Fitting an antibody to a HicB family protein

How can one protein surface accommodate both oily side chains and negative charge? This site on a HicB family protein from Desulforhabdus posed that problem, with aromatic rings lying among acidic residues and exposed backbone. A binder had to cover the rings while replacing the water that the polar groups would lose.

The target sequence: MFALYQPDGGIFGVGETIEAARADAAEWLDGGLDEANRAEISSPDRHDTGNKLYIRECTERLAAAIRKEAGTVVFDINDKGMLDLVEVID

The starting antibody Fv: VH: QVQLVQSGAEVKKPGASVKVSCRASGYTITDHLSSWVRQAPGQGLEWMGWIFLFIGRTDYSQKLQGRVTMTTDTSTNTVYMELRTLQSDDTAVYYCARSEVNLSGNIRPTGLDVWGQGTTVTVSS VL: DVVMTQSPLSLPVTLGQPASISCRSSQSVLRNDEHNYLNWFQQGPGQSPRRLIYKASNRDSGVPDRFSGSGSGTDFTLKISRVEAEDVGVYYCMQNLKRPWTFGGGTKVEIK

The structures and outcomes described here are unverified model predictions, not measurements. Heavy-chain residues carry the prefix H:, light-chain residues L:, and target residues none. Numbering is sequential along each chain.

In the starting design, the heavy chain surrounded W28 and its third binding loop, CDR-H3, paired with the backbone of I11. The light chain met D24, E27, D30 and the stretch from R67 to E69. A script chose the edits, always applying them to the best design so far.

The first candidate changed S to E at position H:104, where the serine grazed T72 and V73. This left the predicted hold on the target about as it was. The glutamate only brushed those residues and G9, so its charge apparently found no partner.

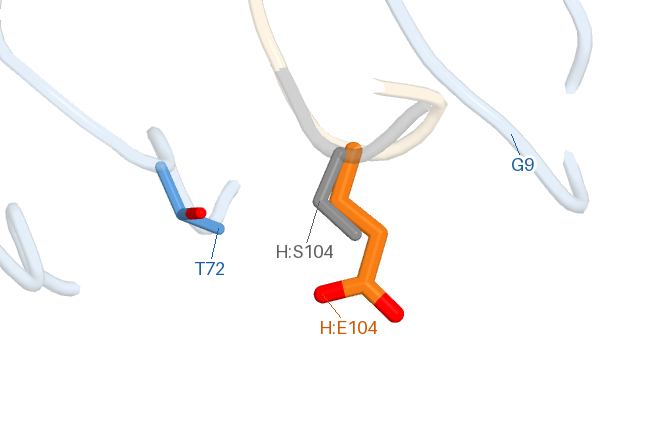
S to E at H:104 near G9 and T72, with the old side chain gray, the new one orange and target residues blue. These views use one predicted model apiece and draw its polar contacts as dashes; the text follows the consensus of the predictions, so the two can differ.

Next came I to L at H:55, G to N at H:56 and R to K at L:99. The isoleucine lay against F12, the glycine skimmed N51, and the arginine bonded to the E27 backbone and formed a salt bridge with D30. Against the best design so far, predicted binding was a tie. The leucine added L29, the asparagine stayed marginal and the lysine kept the arginine's contacts, so the chemistry changed little.

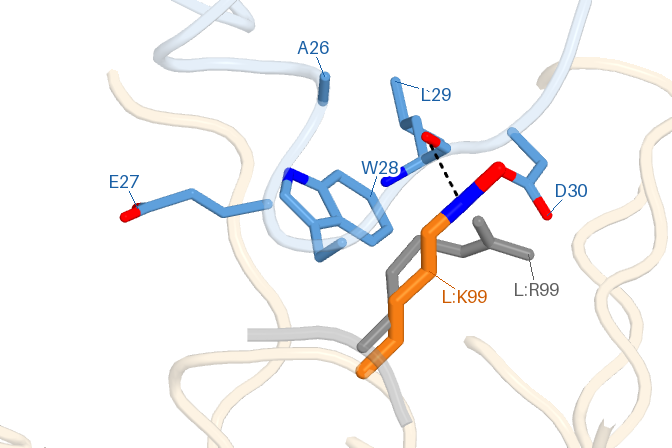
R to K at L:99, with A26 through D30.

The third candidate combined R to S at H:57, G to R at H:105 and L to V at L:97. H:G105 bonded backbone to backbone with I11, while H:R57 was loosely near G32, L33 and L53, and L:L97 near E27 and W28. Of the two designs, the best so far was the better predicted binder by far. The variant could not be placed reliably. An arginine may have crowded the close backbone pairing, though that edit was not isolated.

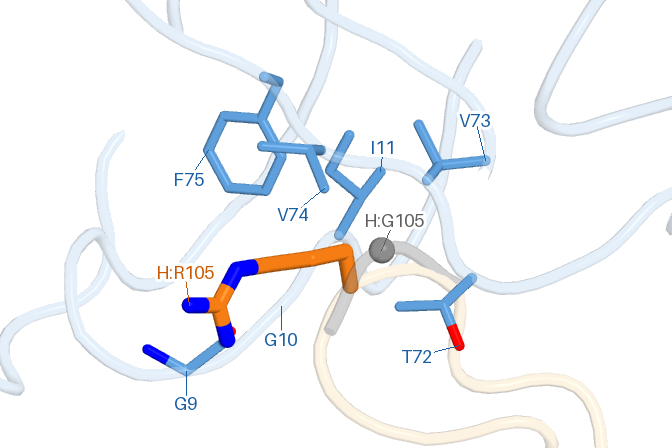
G to R at H:105, with G9 through I11 and T72 through F75.

Then came S to T at H:104, I to F at H:107 and E to L at L:34. The serine grazed T72 and V73, the isoleucine nestled against G10, I11, F12 and W28, and the glutamate touched K68. Predicted binding worsened sharply, and the model gave no trustworthy arrangement. A rigid ring might fit poorly beside F12 and W28, but either other edit could have contributed.

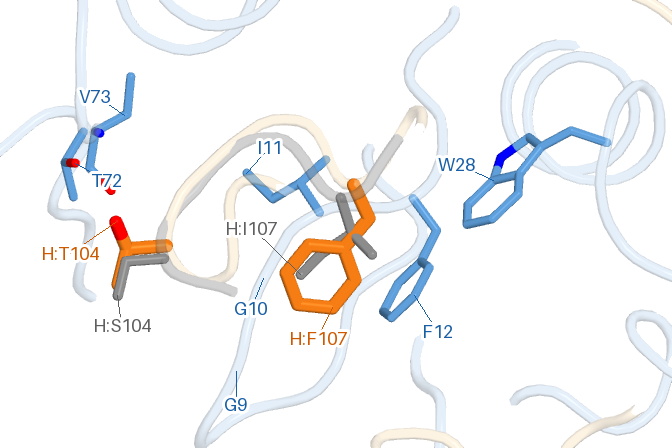
I to F at H:107 and S to T at H:104, with G9 through F12, W28, T72 and V73.

Another candidate paired D to H at H:59 with R to K at L:99. Both old residues met D30, the aspartate as a like charge and the arginine through a salt bridge. The pair tightened the predicted hold and was carried forward. The histidine hydrogen-bonded to D30, while the lysine gave up the salt bridge but reached the backbones of A26 and L29. Since that lysine had appeared in a tie, relief of acid-to-acid repulsion was the likelier explanation, though unproven.

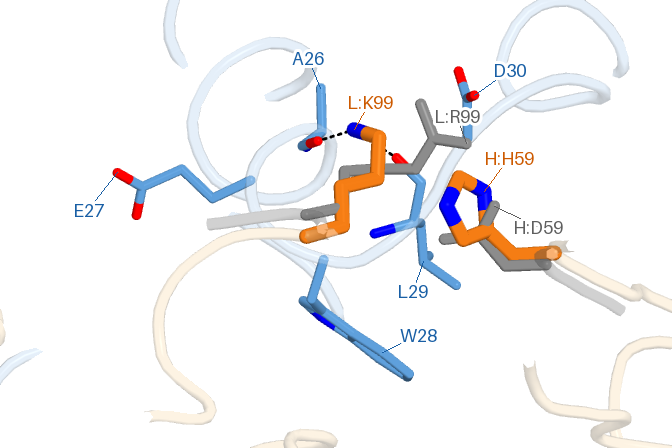
R to K at L:99 and D to H at H:59, with A26 through D30.

The sixth candidate made R to I at L:31, N to R at L:32 and K to S at L:98. L:R31 bridged D24 and E69, L:N32 bonded to the R67 backbone, and L:K98 skimmed E27. The predicted advantage went heavily to the best design so far. The variant's placement was uncertain, but it had plausibly suffered from losing a partner for the acids and putting a positive charge near R67.

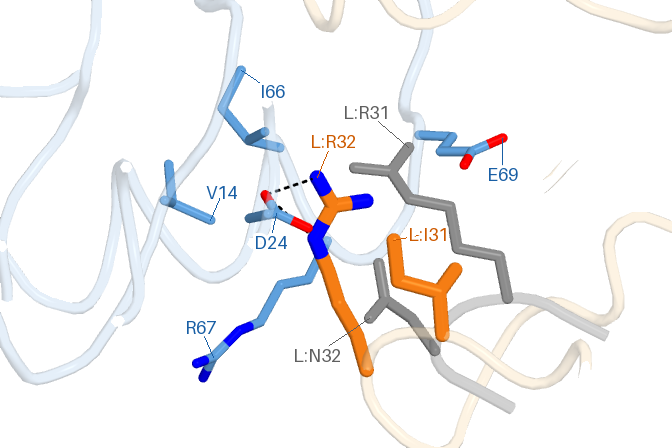
N to R at L:32 and R to I at L:31, with D24, I66, R67 and E69.

P to R at H:109 came with R to K at L:31. The proline rested on W28, and the arginine spanned D24 and E69. The best design so far was expected to bind much better, and the variant had no dependable binding geometry. Proline may have braced the loop against W28, or lysine may have been unable to span the acids as arginine's broad tip did.

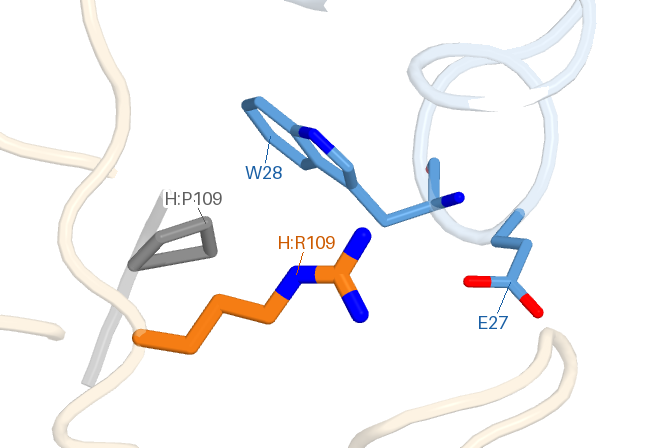
P to R at H:109 beside E27 and W28, laid onto the earlier design's pose.

The next edits were L to R at H:53, L to M at L:97 and K to Y at L:99. The leucines lay at the fringe, near N51 and near E27 and W28 respectively, while the lysine lay along A26 through D30. Predicted binding fell steeply, with no convincing placement. Tyrosine would lack lysine's charged tip for this acidic stretch, one possible cause among the three.

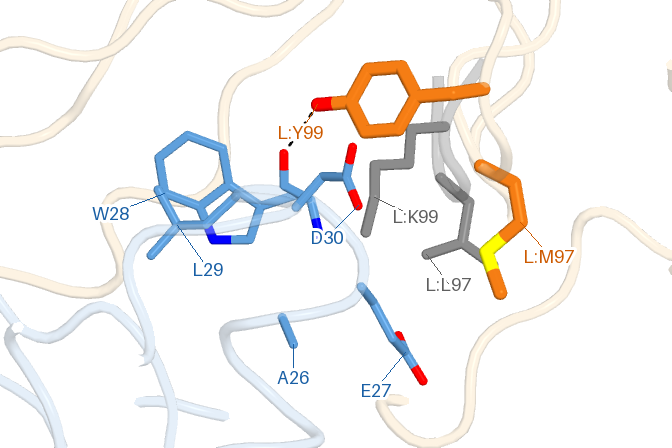
K to Y at L:99 and L to M at L:97, with A26 through D30.

I to R at H:107 stood alone, replacing the side chain against G10, I11, F12 and W28. The modelled hold stayed about the same, and the edit was not kept. Arginine retained those contacts and the I11 backbone bond, presumably using its flexible hydrocarbon stem. Length alone was evidently no obstacle here.

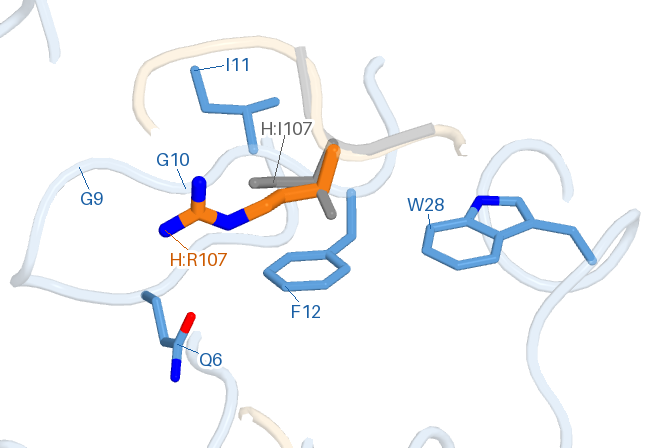
I to R at H:107, with Q6, G9 through F12 and W28.

The tenth candidate combined F to Y at H:54, I to L at H:55 and I to V at H:107. These residues touched, in order, Q6 and G9, F12 and L29, and G10 through F12 plus W28. The predicted advantage went to the variant, which became the best design so far. Tyrosine hydrogen-bonded to Q6, and leucine extended to N51 and L53. Valine let go of W28, while H:L103 gained a backbone bond with G10. The loops may have seated more closely, but no single edit could be credited.

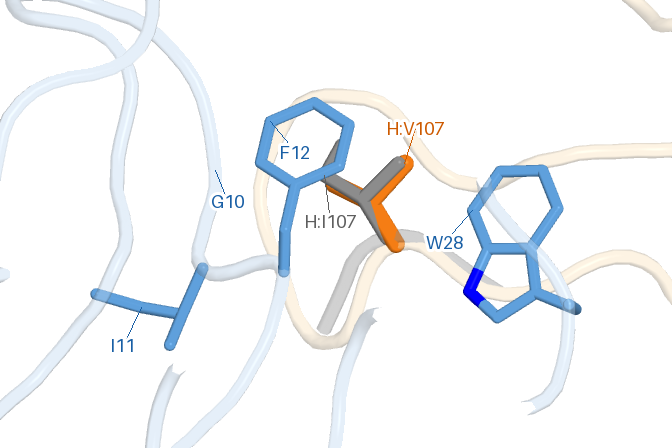
I to V at H:107, with G10, I11, F12 and W28.

N to S at H:106 followed, where the asparagine leaned on I66 and E69. Of the two designs, the variant was the better predicted binder, and it was kept. Serine preserved both contacts and added a hydrogen bond to the I66 backbone. As the only edit, it earned the credit, probably because its short side chain put a hydroxyl at the right distance.

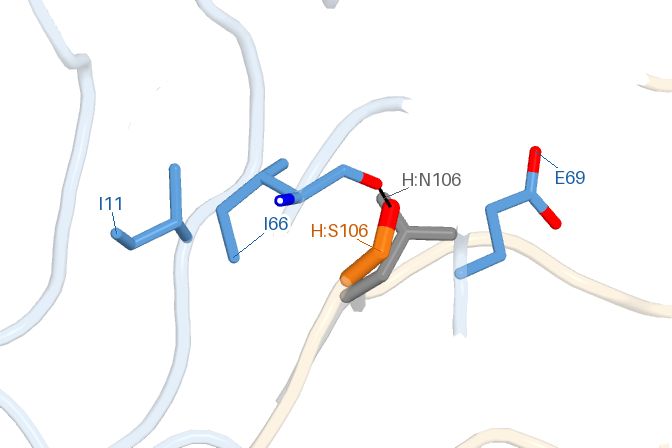
N to S at H:106, with I11, I66 and E69.

Then came S to Y at H:104, R to K at H:108 and R to M at L:31. The serine now paired with the V73 backbone, H:R108 engaged D24, E27 and W28, and L:R31 bridged D24 and E69. Predicted binding worsened greatly. Tyrosine kept the backbone bond and touched G9, but lysine held only D24, and methionine could form no salt bridge. Light-chain contacts with R67 and K68 also vanished, suggesting that the arginines had helped anchor that side.

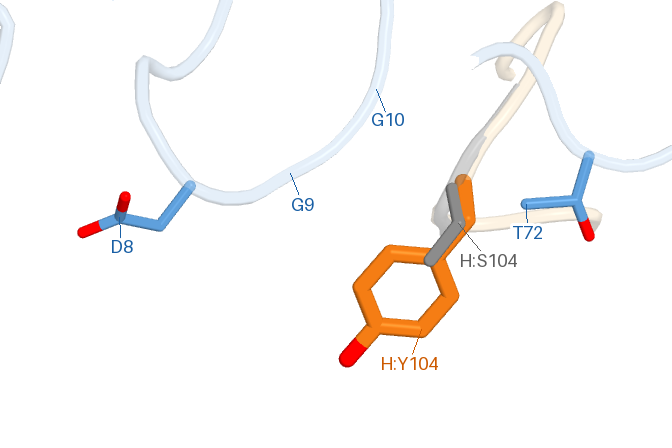
S to Y at H:104, with D8, G9, G10 and T72.

Another candidate made H to D at H:59, N to F at H:102 and N to S at L:32. The old residues bonded to D30, bonded to the G71 backbone and touched R67, respectively. The modelled hold became far looser. Aspartate again faced a like charge, phenylalanine found no lasting contact, and serine scarcely reached R67. Backbone bonds to V73 and K68 went too, so the cost was probably shared.

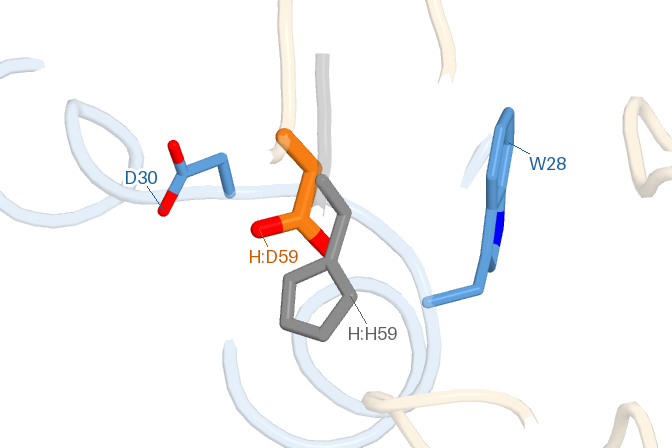
H to D at H:59, with W28 and D30.

L to Y at H:55 was paired with L to Y at L:97. The heavy-chain leucine touched F12, L29, N51 and L53, while the light-chain one grazed E27 and W28. The predicted advantage lay with the best design so far. H:Y55 lost F12 and L29, and L:Y97 settled against E27, as H:R108 switched its salt bridge from E27 to D24. Lost hydrophobic contact or disturbed charge pairing could explain the decline.

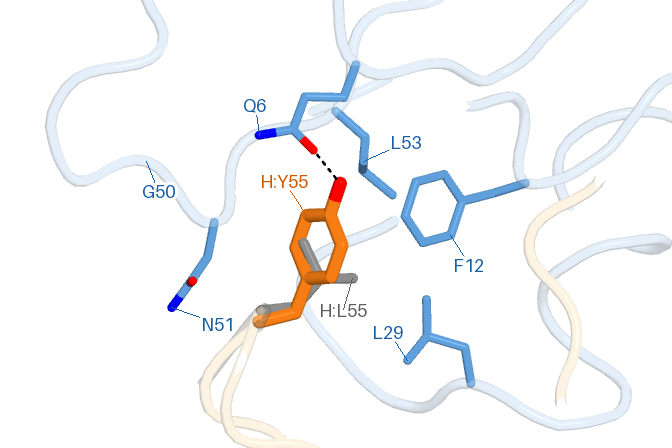
L to Y at H:55, with F12, L29, N51 and L53.

The fifteenth candidate changed R to K at H:57 and R to F at H:108. H:R57 by now bonded to the backbones of D30, G31, G32 and N51, and H:R108 engaged D24, E27 and W28. The best design so far was much the better predicted binder. Lysine made only glancing contacts, phenylalanine kept just W28, and L:R31 lost E69. Neither replacement seemed able to reproduce arginine's fan of hydrogen bonds.

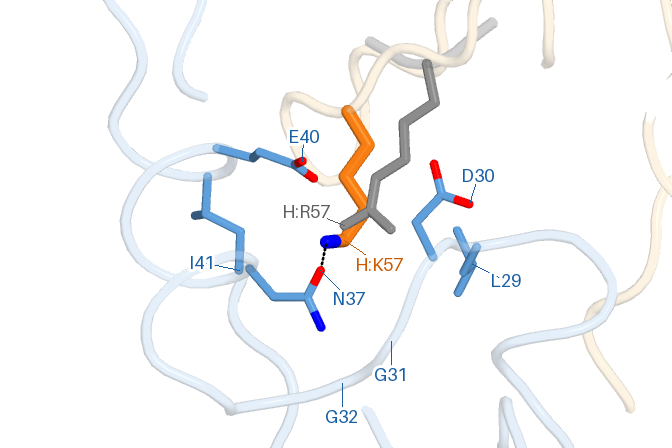
R to K at H:57, with L29 through G32 and I41.

Next were L to F at H:33, S to D at H:106 and H to L at L:35. The leucine touched W28, while the serine and histidine flanked E69 and bonded to the backbones of I66 and K68, respectively. Predicted binding dropped severely. Both hydrogen bonds disappeared, and aspartate put a like charge beside E69. Phenylalanine reached W28, but H:W50 and H:F52 no longer did, perhaps displaced by the larger ring.

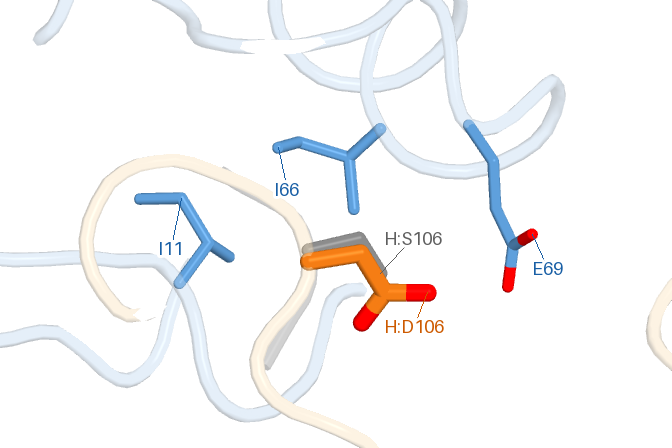
S to D at H:106, with I11, I66 and E69.

L to F at H:55 came with T to V at H:58 and E to A at L:34. The leucine met F12, L29, N51 and L53, the threonine skimmed D30, and the glutamate touched K68. The expected hold was much looser. Phenylalanine kept the leucine's partners, but valine and alanine made no steady contact. H:W50 lost W28 and L:K99 lost its E27 backbone bond. These contacts did not single out a cause.

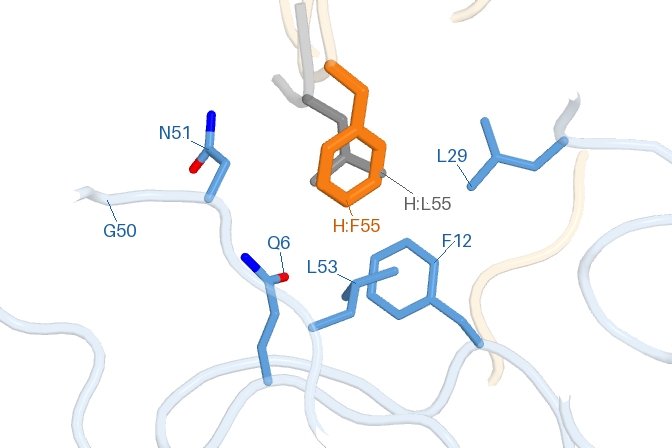
L to F at H:55, with F12, L29, N51 and L53.

The best design overall was the eleventh candidate, predicted to bind far better than the start and with a confidently modelled interface. It carried H:Y54, H:L55, H:H59, H:S106, H:V107 and L:K99.

Its sequence: VH: QVQLVQSGAEVKKPGASVKVSCRASGYTITDHLSSWVRQAPGQGLEWMGWIFLYLGRTHYSQKLQGRVTMTTDTSTNTVYMELRTLQSDDTAVYYCARSEVNLSGSVRPTGLDVWGQGTTVTVSS VL: DVVMTQSPLSLPVTLGQPASISCRSSQSVLRNDEHNYLNWFQQGPGQSPRRLIYKASNRDSGVPDRFSGSGSGTDFTLKISRVEAEDVGVYYCMQNLKKPWTFGGGTKVEIK

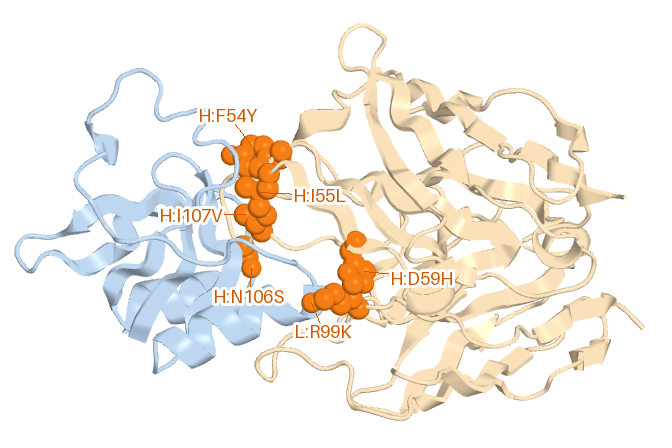
The final complex, with the target pale blue, the binder pale orange and side chains that differ from the start as orange spheres.

The predictions favored a hydrophobic cradle for W28, built from H:L33, H:W50, H:F52 and H:P109, with H:L55 and H:V107 covering F12. Beside it, CDR-H3 paired with the backbones of G10, I11 and V73, with glycine retained at H:105. Well-placed hydrogen-bond donors completed the fit: H:Y54 for Q6, H:H59 for D30, H:N102 for G71, L:H35 for K68 and, best supported, H:S106 for I66.

Around the acids D24, E27, D30 and E69, the predictions favored positive partners, notably arginine at H:108 and L:31 and lysine at L:99, with H:R57 holding nearby backbone. They argued against acids facing D30 or E69, against assuming that lysine could replace those three arginines, and against larger rings at H:33, H:55 or H:107. Those warnings all came from combined edits, so they applied more firmly to the overall pattern than to any one position.